# Editing a nanobody against a bacterial SagB-type dehydrogenase domain

The target was a bacterial SagB-type dehydrogenase domain-containing protein, and the binder was a 121-residue nanobody.

Target sequence: MYPLQLYLVVGTVQDLTPGVYGYHPDRHHLVLIQRSDRRNLLASAAFGQDWLANAAAIVVFAADYNRTTRKYGESGKRYVHMKAGHAGQNLFLQAGALDLITVIVGDFDDEEIANVLGLPVQEQSLILMPIGRKQ

Starting nanobody: QVQLVESGGGLVQAGGSLRLSCAASGFTFNIPYSRWYRQAPGKEREWVAAITKDGGSTYYADSVKGRFTISRDNAKNTVYLQMNSLKPEDTAVYYCNVVKKLGPGDWEKYWGQGTQVTVSA

This is the structural model for those sequences.
């Protein structure tokens, strides 16, 4: 059971209405969770990270620690954090392969991020990755 | 000890203006990253505006963009929210929020007690 949940905060992406989407890997589709462009809210929650307000979209990796700690006990948190790092690095490499840029943002107000995304109470955001074009 | 005191709220007619102040004490240098929130009766608290420590970037909620301006005066350790073209839907208690960064991933946030803004039709 994979501990990470992926969200997409959309600003300016062709054929996608601005909003917050949850990614469902079993069906490879996005489900709209929150309407409107929430990039300014994310930038505020991340203490003024301008990249978040100006990126085309932001990929968010969240976790439900209970799924992992139920299986691995107290070591589950370390496992979740390693998985988040692995996922972030994979996205970074994939963005580069597509001639896009991204960065890892790990410093933010957890409570405000949860509010912006409409996260279930059991989920916590781990990293944000704004996606944009090189220039 | 960090303390935040909001002031400048009051009753104003629609179309009017108010300037809110958030005076901070207990910081060694300039006020850190600062935000304004508001909460109307029966609604959840919502973010309004934010300003970076150096004042280089400001951010606004769509509902107030173009009408509200956040600014800071480092000499007075004070953050301001200039509210123009006020509407009845701006009626709320306005809260100042400040984030003190202690290191990577290590931060504390502080809240004031709020100041009431009432906009009559």
């Amino acid at each position: 059971m994979y501990p990470l949940q992926l969200y997409l905060v959309v600003g300016t992406v062709q054929d996608l209405t601005p909003g917050v989407y949850g990614y469902h890997p079993d069906r490879h589709h996005l489900v709209l969770i929150q309407r409107s462009d929430r990039r300014n809210l994310l930038a505020s929650a991340a203490f003024g990270q301008d990249w978040l307000a100006n990126a085309a979209a932001i990929v968010v990796f969240a976790a439900d620690y209970n799924r992992t700690t139920r299986k691995y006990g107290e070591s589950g948190k370390r496992y979740v954090h390693m998985k988040a790092g692995h996922a972030g690095q994979n996205l970074f490499l994939q963005a580069g392969a597509l001639d896009l840029i991204t960065v890892i943002v790990g410093d933010f107000d957890d409570e405000e991020i949860a509010n912006v995304l409409g996260l279930p109470v059991q989920e916590q955001s781990l990293i944000l990755m704004p996606i944009g074009r090189k220039q | 000890q960090v303390q935040l005191v909001e002031s400048g709220g009051g009753l104003v007619q629609a179309g009017g203006s108010l300037r809110l102040s958030c005076a901070a004490s207990g910081f060694t240098f300039n006020i850190p990253y600062s935000r304004w929130y508001r909460q109307a009766p029966g609604k959840e608290r919502e973010w309004v505006a934010a300003i970076t420590k150096d004042g280089g970037s400001t951010y606004y909620a769509d509902s107030v963009k173009g009408r509200f301006t956040i600014s800071r005066d480092n000499a007075k350790n004070t953050v301001y929210l200039q509210m123009n073209s006020l509407k009845p839907e701006d009626t709320a208690v306005y809260y100042c929020n400040v984030v003190k960064k202690l290191g990577p991933g290590d931060w504390e946030k502080y809240w004031g007690q709020g100041t009431q803004v009432t906009v009559s039709a």

Numbering runs sequentially along each chain and follows no antibody scheme. All structures and effects on binding were a model's predictions, not measurements.

The site on the target combined a largely uncharged patch (Leu41, Ala43, Ser44, Phe47 and Gly48) with several acidic residues (Asp50, Asp107, Asp109 and Glu112). The starting nanobody covered the patch with residues including Tyr33, Trp47, Tyr59 and Trp107, and formed salt bridges through Arg35, Arg45, Lys101 and Lys109. Each variant was compared with its parent, the best design up to that point.

## 1. Tyr33→Arg

In CDR1, Tyr33 lay against target Ser44, Phe47 and Gly48 and hydrogen-bonded to the Ser44 backbone. As a result of Tyr33→Arg, predicted affinity fell sharply. The variant had no reliable pose, and a flexible, charged side chain was probably a poor substitute for a ring on this uncharged patch.

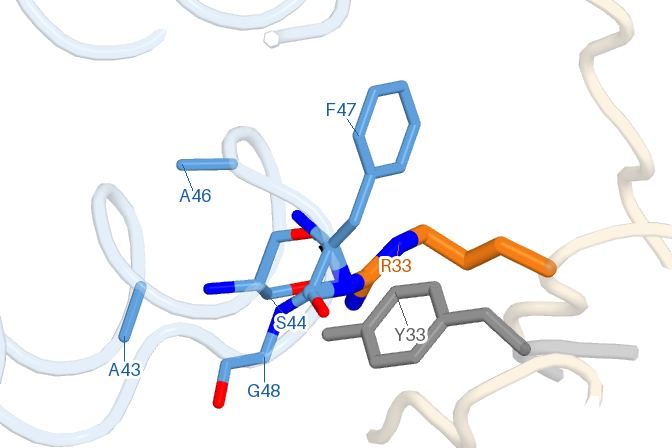
Tyr33→Arg beside target Ser44, Phe47 and Gly48, with the old side chain in gray, the new one in orange and target residues in blue. Each close-up shows one of several predicted models, with close polar atoms joined by dashes; some don't hold up in repeat predictions, and the text doesn't count them.

## 2. Ser57→Asn and Gly105→Tyr

Ser57 in CDR2 hydrogen-bonded to target Asp50, while Gly105 in CDR3 only grazed target Asp107. The complex bearing both edits was predicted to be tighter than the parent's, and this variant became the parent.

Asn57 rested against target Asp50 without the hydrogen bond, and binder Tyr59 lost its bond to the Asp50 backbone. Tyr105 covered target Gly106 and Asp107 and bonded to the latter through its backbone. A ring can lie close against the backbone that a glycine leaves exposed, which may have helped, although this variant did not separate the edits.

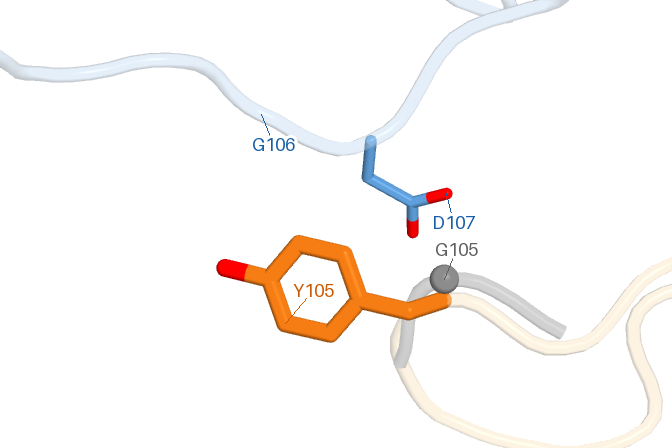
Gly105→Tyr beside target Gly106 and Asp107.

## 3. Tyr33→Leu and Arg35→Leu

Binder Tyr33 now bonded to both the backbone and side chain of target Ser44, and its CDR1 neighbour Arg35 formed a salt bridge with target Asp109. The double leucine variant was modelled to engage the target far less strongly than the parent did. Its placement was uncertain, but leucine could supply neither the hydrogen bonds nor the charge, a plausible reason for the loss.

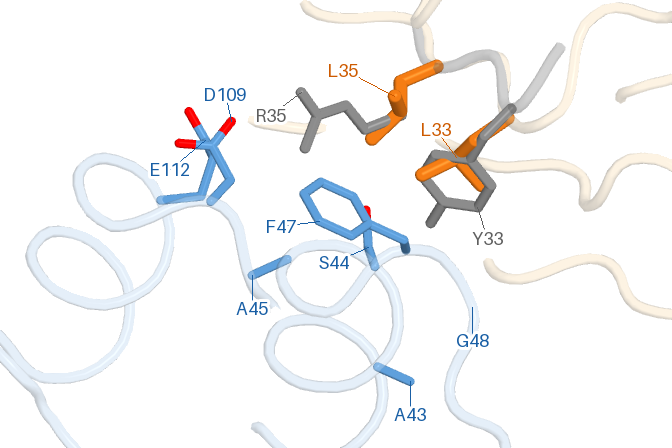
Tyr33→Leu and Arg35→Leu overlaid on the parent's pose, near target Ser44, Phe47 and Asp109.

## 4. Arg35→Leu and Tyr105→Pro

Binder Arg35 paired with target Asp109, and Tyr105 lay over target Gly106 and Asp107. Introduced into the parent, these edits produced a large predicted loss in binding, with no dependable pose. Leucine removed a positive charge, while proline removed an aromatic ring and constrained the CDR3 backbone. Either could have been responsible.

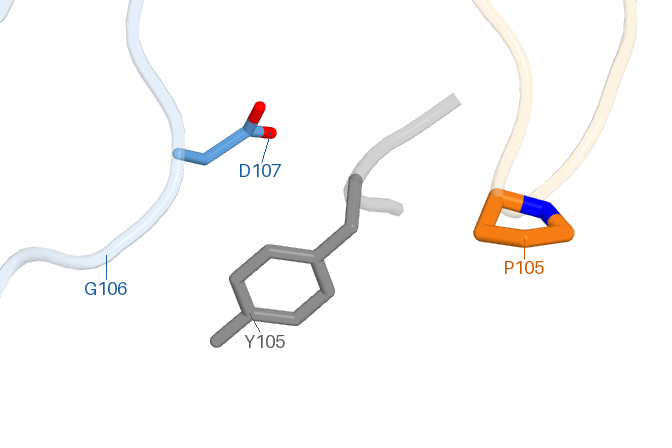
Tyr105→Pro overlaid on the parent's pose, near target Gly106 and Asp107.

## 5. Lys101→Arg and Trp107→Gln

In CDR3, Lys101 touched target Phe47 and formed a salt bridge with Asp107. Binder Trp107 sat against target Phe47, Phe108 and Asp109 and hydrogen-bonded to the Phe108 backbone. With both edits in place, binding was expected to drop far below the parent's.

The new contacts could not be read reliably. Arginine kept the charge but changed its shape, and glutamine gave up a broad aromatic surface, so both may have disturbed the packing around target Phe47.

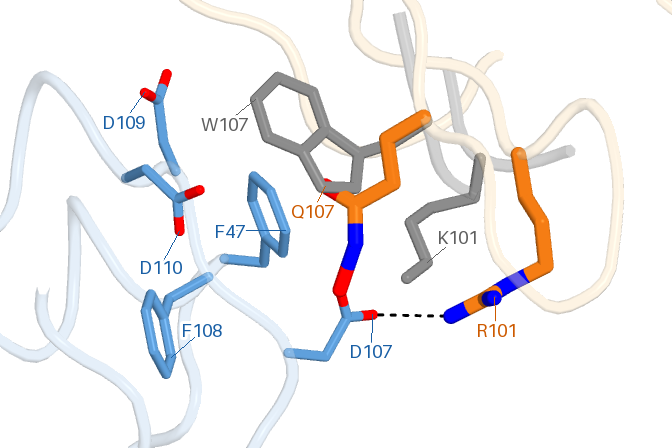
Trp107→Gln and Lys101→Arg near target Phe47, Asp107, Phe108 and Asp109.

## 6. Ala50→Leu and Lys109→Ser

Ala50 in CDR2 made only marginal contact with target Ser44, and Lys109 in CDR3 formed salt bridges with target Asp109 and Glu111. In this binder, the edits greatly reduced predicted binding and left the pose unresolved. Leucine may have crowded the interface, and serine was short and uncharged where lysine had reached the carboxylates.

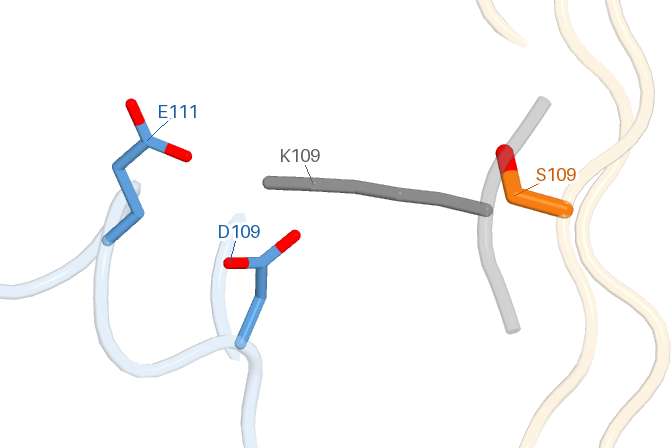
Lys109→Ser beside target Asp109 and Glu111.

## 7. Asn57→Tyr, Tyr59→Pro, Tyr105→Ala and Lys109→Arg

In CDR2, Asn57 touched target Asp50, while Tyr59 spanned target Ala43, Gly48, Asp50 and Ala53, bonding to Asp50 and the Gly48 backbone. Binder Tyr105 covered target Gly106 and Asp107, and Lys109 paired with target Asp109 and Glu111.

As a result of these edits, computed affinity decreased steeply. No credible pose emerged. Losing the rings at 59 and 105, or distorting the strand with proline, could have explained this, but no edit could be singled out.

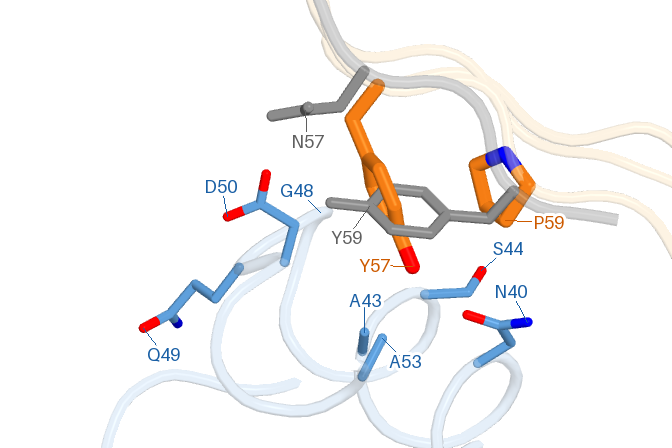
Tyr59→Pro and Asn57→Tyr near target Ala43, Gly48, Asp50 and Ala53.

## 8. Tyr33→Phe, Asn57→Ile, Tyr105→Phe and Trp107→Pro

Binder Tyr33 bonded to target Ser44, and Trp107 to the backbone of target Phe108. Binder Asn57 lay against target Asp50, and Tyr105 against target Gly106 and Asp107. The complex bearing these edits was predicted to be much looser than the parent's, and its geometry was uncertain. Phenylalanine lacked the hydroxyl available for bonding at 33, and proline at 107 removed the indole and may have reshaped CDR3.

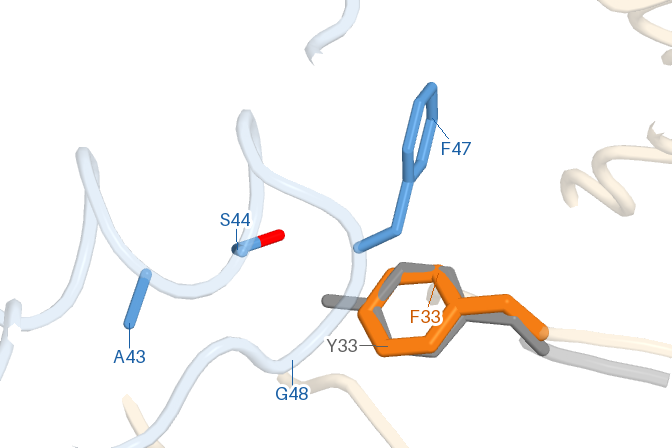
Tyr33→Phe beside target Ser44, Phe47 and Gly48.

## 9. Lys101→His

Binder Lys101 ran alongside target Phe47 and paired its charge with target Asp107. The Lys101→His variant was modelled to engage the target more strongly than the parent did, and it was carried forward.

His101 kept the contact with target Phe47 and replaced the salt bridge to Asp107 with a hydrogen bond. A salt bridge therefore seemed unnecessary here. The compact ring may have fitted better beside Phe47, which binder Trp107 also contacted.

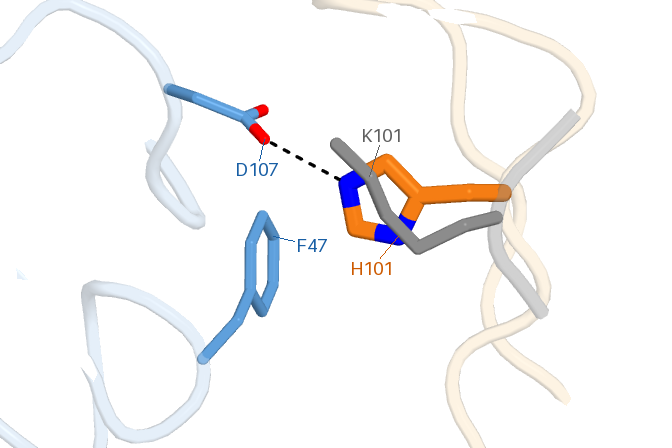
Lys101→His beside target Phe47 and Asp107.

## 10. Tyr33→Ser, Arg35→Asn, Asn57→Val and Tyr59→Asp

Binder Tyr33 and Tyr59 covered the patch around target Gly48, Arg35 paired with target Asp109, and Asn57 touched target Asp50. Introduced into the parent, the edits produced a large loss in computed binding. The nanobody could not be placed with confidence. The loss probably reflected some mix of missing rings, a missing salt bridge and repulsion between the new Asp59 and target Asp50.

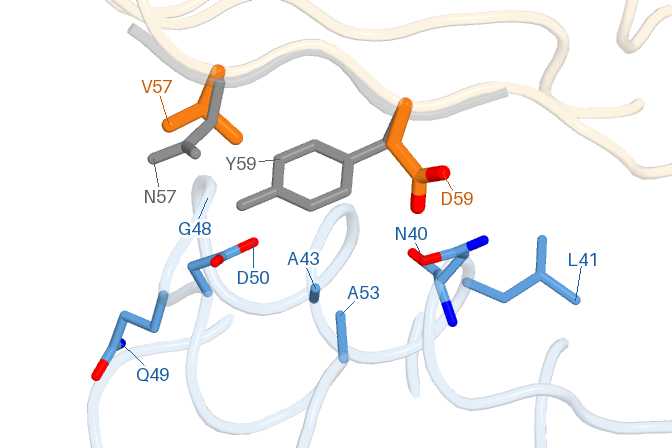
Tyr59→Asp and Asn57→Val overlaid on the parent's pose, near target Ala43, Gly48 and Asp50.

## 11. Tyr33→Ile, Arg35→Asn, Asn57→Tyr and Tyr105→Thr

Binder Tyr33, Arg35 and Asn57 contacted target Ser44, Asp109 and Asp50 respectively, and Tyr105 rested on target Gly106 and Asp107. For this variant, binding was expected to decrease greatly relative to the parent. There was no trustworthy pose to inspect. The outcome agreed with a need for Tyr33 and Arg35, without isolating either.

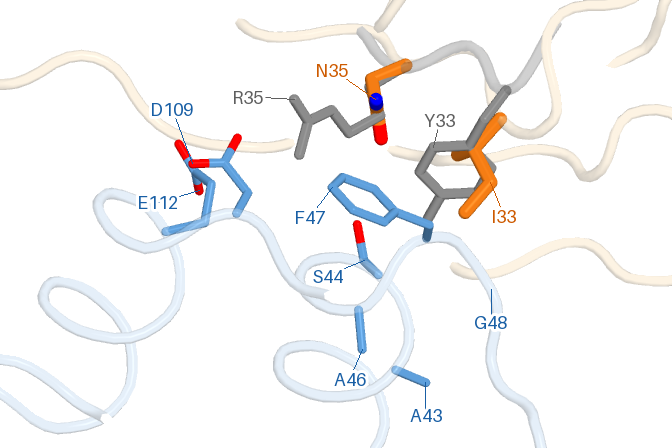
Tyr33→Ile and Arg35→Asn overlaid on the parent's pose, near target Ser44, Phe47 and Asp109.

## 12. His101→Arg

Binder His101 touched target Phe47 and hydrogen-bonded to target Asp107. In this binder, His101→Arg strongly reduced predicted binding. Arg101 still touched Phe47 and formed a salt bridge with Asp107, so the contacts did not explain the drop. One possibility was that arginine fitted poorly alongside the binder's bulky Trp107.

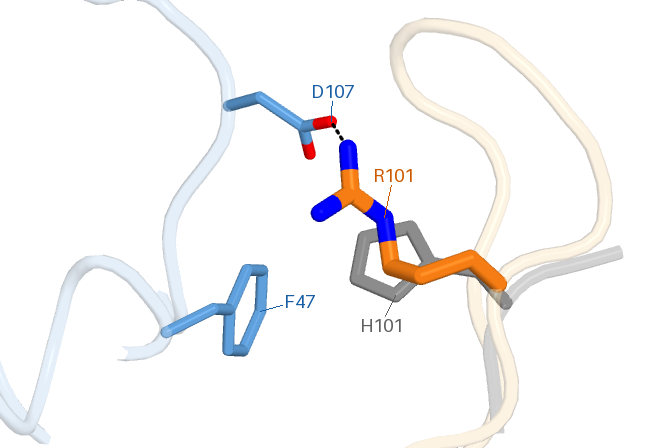
His101→Arg beside target Phe47 and Asp107.

## 13. His101→Arg and Lys109→Tyr

Binder His101 contacted target Phe47 and Asp107, while Lys109 bridged to target Asp109 and Glu111. As a result of the paired edits, predicted affinity fell a long way, and the pose became uncertain. Arg101 had already been unfavorable in this parent, and removing the lysine's charge may have compounded the problem.

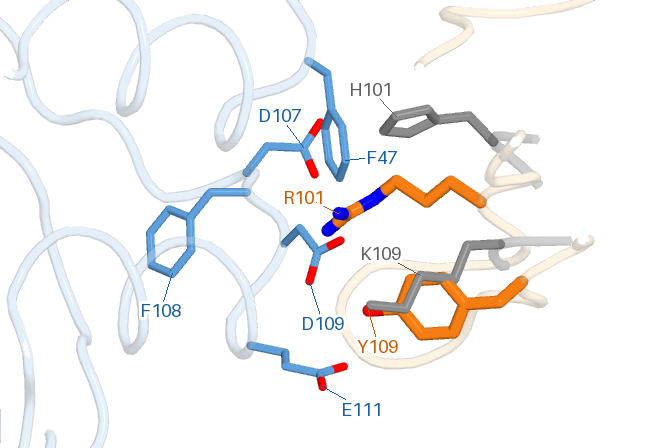
Lys109→Tyr and His101→Arg overlaid on the parent's pose, near target Phe47, Asp107, Asp109 and Glu111.

## 14. Phe29→Ser, Lys100→Glu, His101→Arg and Trp107→His

Phe29 in CDR1 and Lys100 in CDR3 had no consistent contact with the target. Binder His101 and Trp107 both touched target Phe47, bonding respectively to target Asp107 and the Phe108 backbone. The complex bearing all four edits was predicted to be tighter than the parent's, and this variant became the parent.

Ser29 and Glu100 likewise made no lasting target contact. Arg101 and His107 both lay against target Phe47 and converged on Asp107, through a salt bridge and a hydrogen bond respectively. The bond to target Phe108 disappeared, while binder Pro104 gained a backbone-to-backbone bond with target Asp107. Elsewhere, binder Trp47 lost its bond to target Ser44. Binder Tyr59 gained contact with that serine but gave up its packing against target Asp50 and its bond to Gly48.

The smaller residue at 107 may have made room for Arg101. Size alone seemed insufficient, since Gln107 with Arg101 had fared badly in variant 5, and the edits at 29 and 100 could also have contributed.

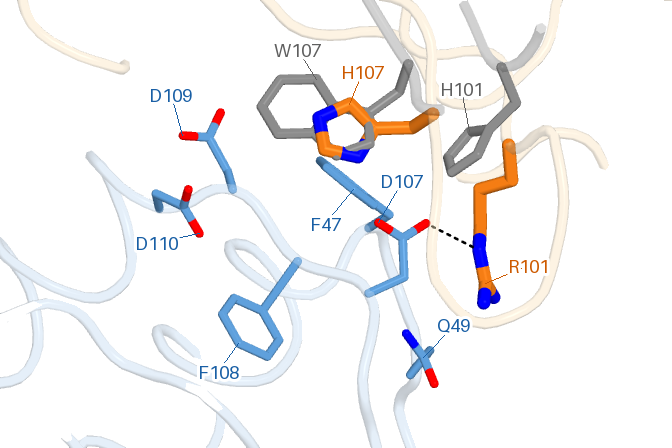
Trp107→His and His101→Arg near target Phe47, Asp107, Phe108 and Asp109.

## 15. Lys109→Tyr

In the new parent, Lys109 formed a salt bridge with target Asp109. The Lys109→Tyr variant was modelled to engage the target less strongly than the parent did. Tyr109 lay against Asp109 without balancing its charge, and binder Pro104 lost its backbone bond to target Asp107. This acidic spot appeared to prefer a positive partner to a ring.

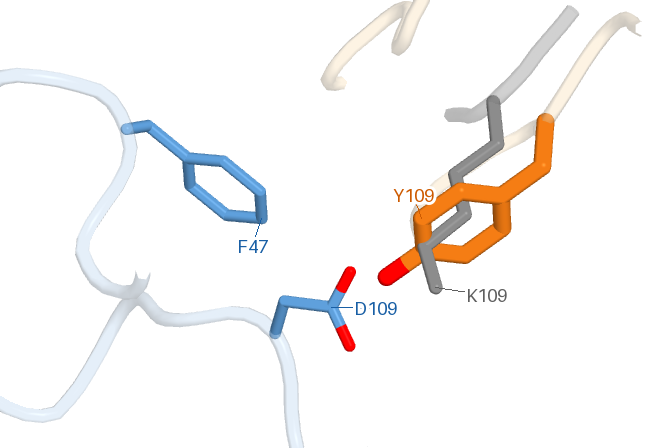
Lys109→Tyr near target Phe47 and Asp109.

## 16. Thr52→His

Thr52 in CDR2 only brushed target Gly48. Introduced into the parent, Thr52→His produced a large predicted loss in binding. His52 made fuller contact with Gly48, which did not account for the result. The larger side chain may have crowded the target loop.

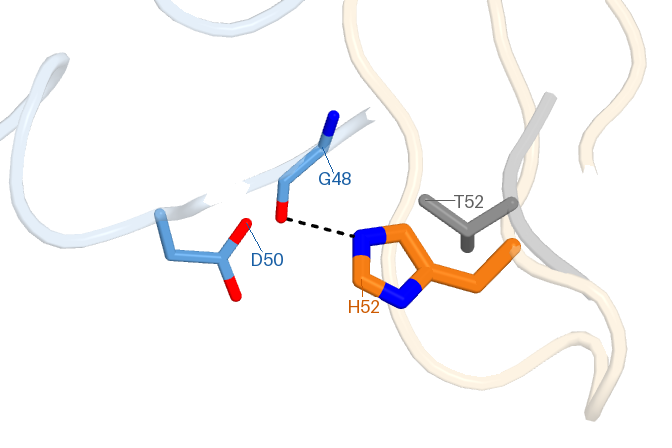
Thr52→His near target Gly48 and Asp50.

## 17. Tyr105→Gly

Binder Tyr105 rested on target Gly106, and this edit restored the starting residue. With glycine back in place, binding was expected to fall far below the parent's.

Gly105 bonded to target Asp107 through its backbone, and binder Tyr59 regained its bond to target Gly48. However, the packing on target Gly106 was lost, as was the bond from binder Pro104 to target Asp107. This isolated edit suggested that the tyrosine mattered, perhaps both as a contact surface and by steadying the loop.

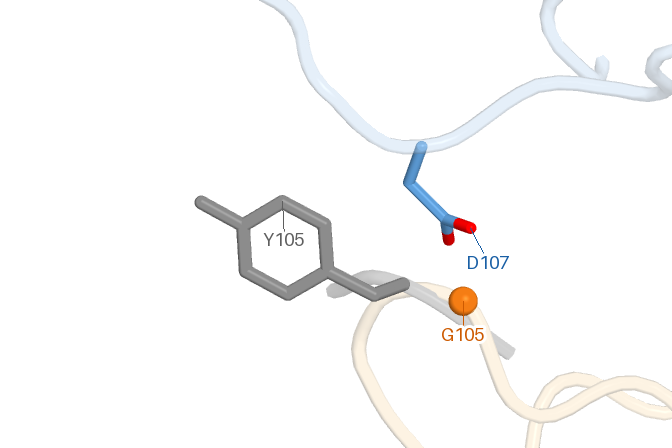
Tyr105→Gly beside target Asp107, with the parent overlaid on the variant's pose.

## The final design and the target's preferences

The best design was variant 14, which had a confidently modelled interface and was predicted to bind far better than the start. It carried Phe29→Ser, Ser57→Asn, Lys100→Glu, Lys101→Arg, Gly105→Tyr and Trp107→His.

Final nanobody: QVQLVESGGGLVQAGGSLRLSCAASGFTSNIPYSRWYRQAPGKEREWVAAITKDGGNTYYADSVKGRFTISRDNAKNTVYLQMNSLKPEDTAVYYCNVVERLGPYDHEKYWGQGTQVTVSA

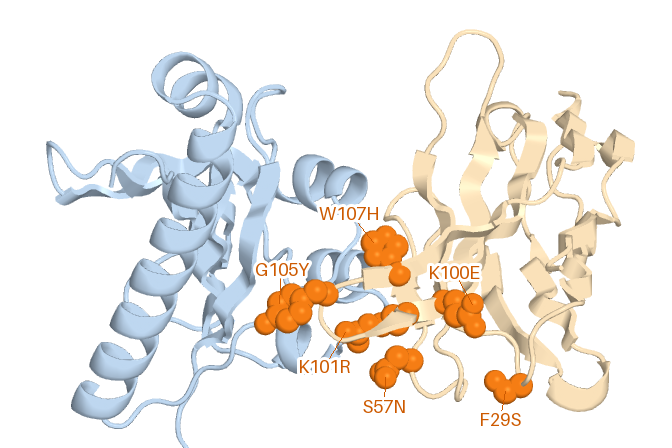
The final complex, with the target in pale blue, the binder in pale orange and side chains that differ from the start as orange spheres.

The predictions favored aromatic side chains over the target's uncharged surfaces. Binder Tyr33, Trp47 and Tyr59 covered the patch from target Leu41 to Gly48, with the tyrosines also bonding to Ser44 and Asp50. Binder Val99 added nonpolar contact with target Phe47, and Tyr105 covered target Gly106. Single edits supported Tyr33 and Tyr105 most directly.

Opposite the acidic residues, the predictions favored positive charges or hydrogen-bond donors: binder Arg35 and Lys109 for target Asp109, and Tyr37 for target Glu112. Binder positions 101 and 107 seemed best chosen together to meet target Phe47 and Asp107. His101 was preferred alongside Trp107, whereas Arg101 did well only in the design that also brought His107, Ser29 and Glu100.

The predictions disfavored arginine at binder position 33, a bulkier histidine at 52, glycine at 105 and loss of the charge at 109. Variants that removed Arg35 or Tyr59, or put proline at a contact position, also fared poorly, although those edits always came with others.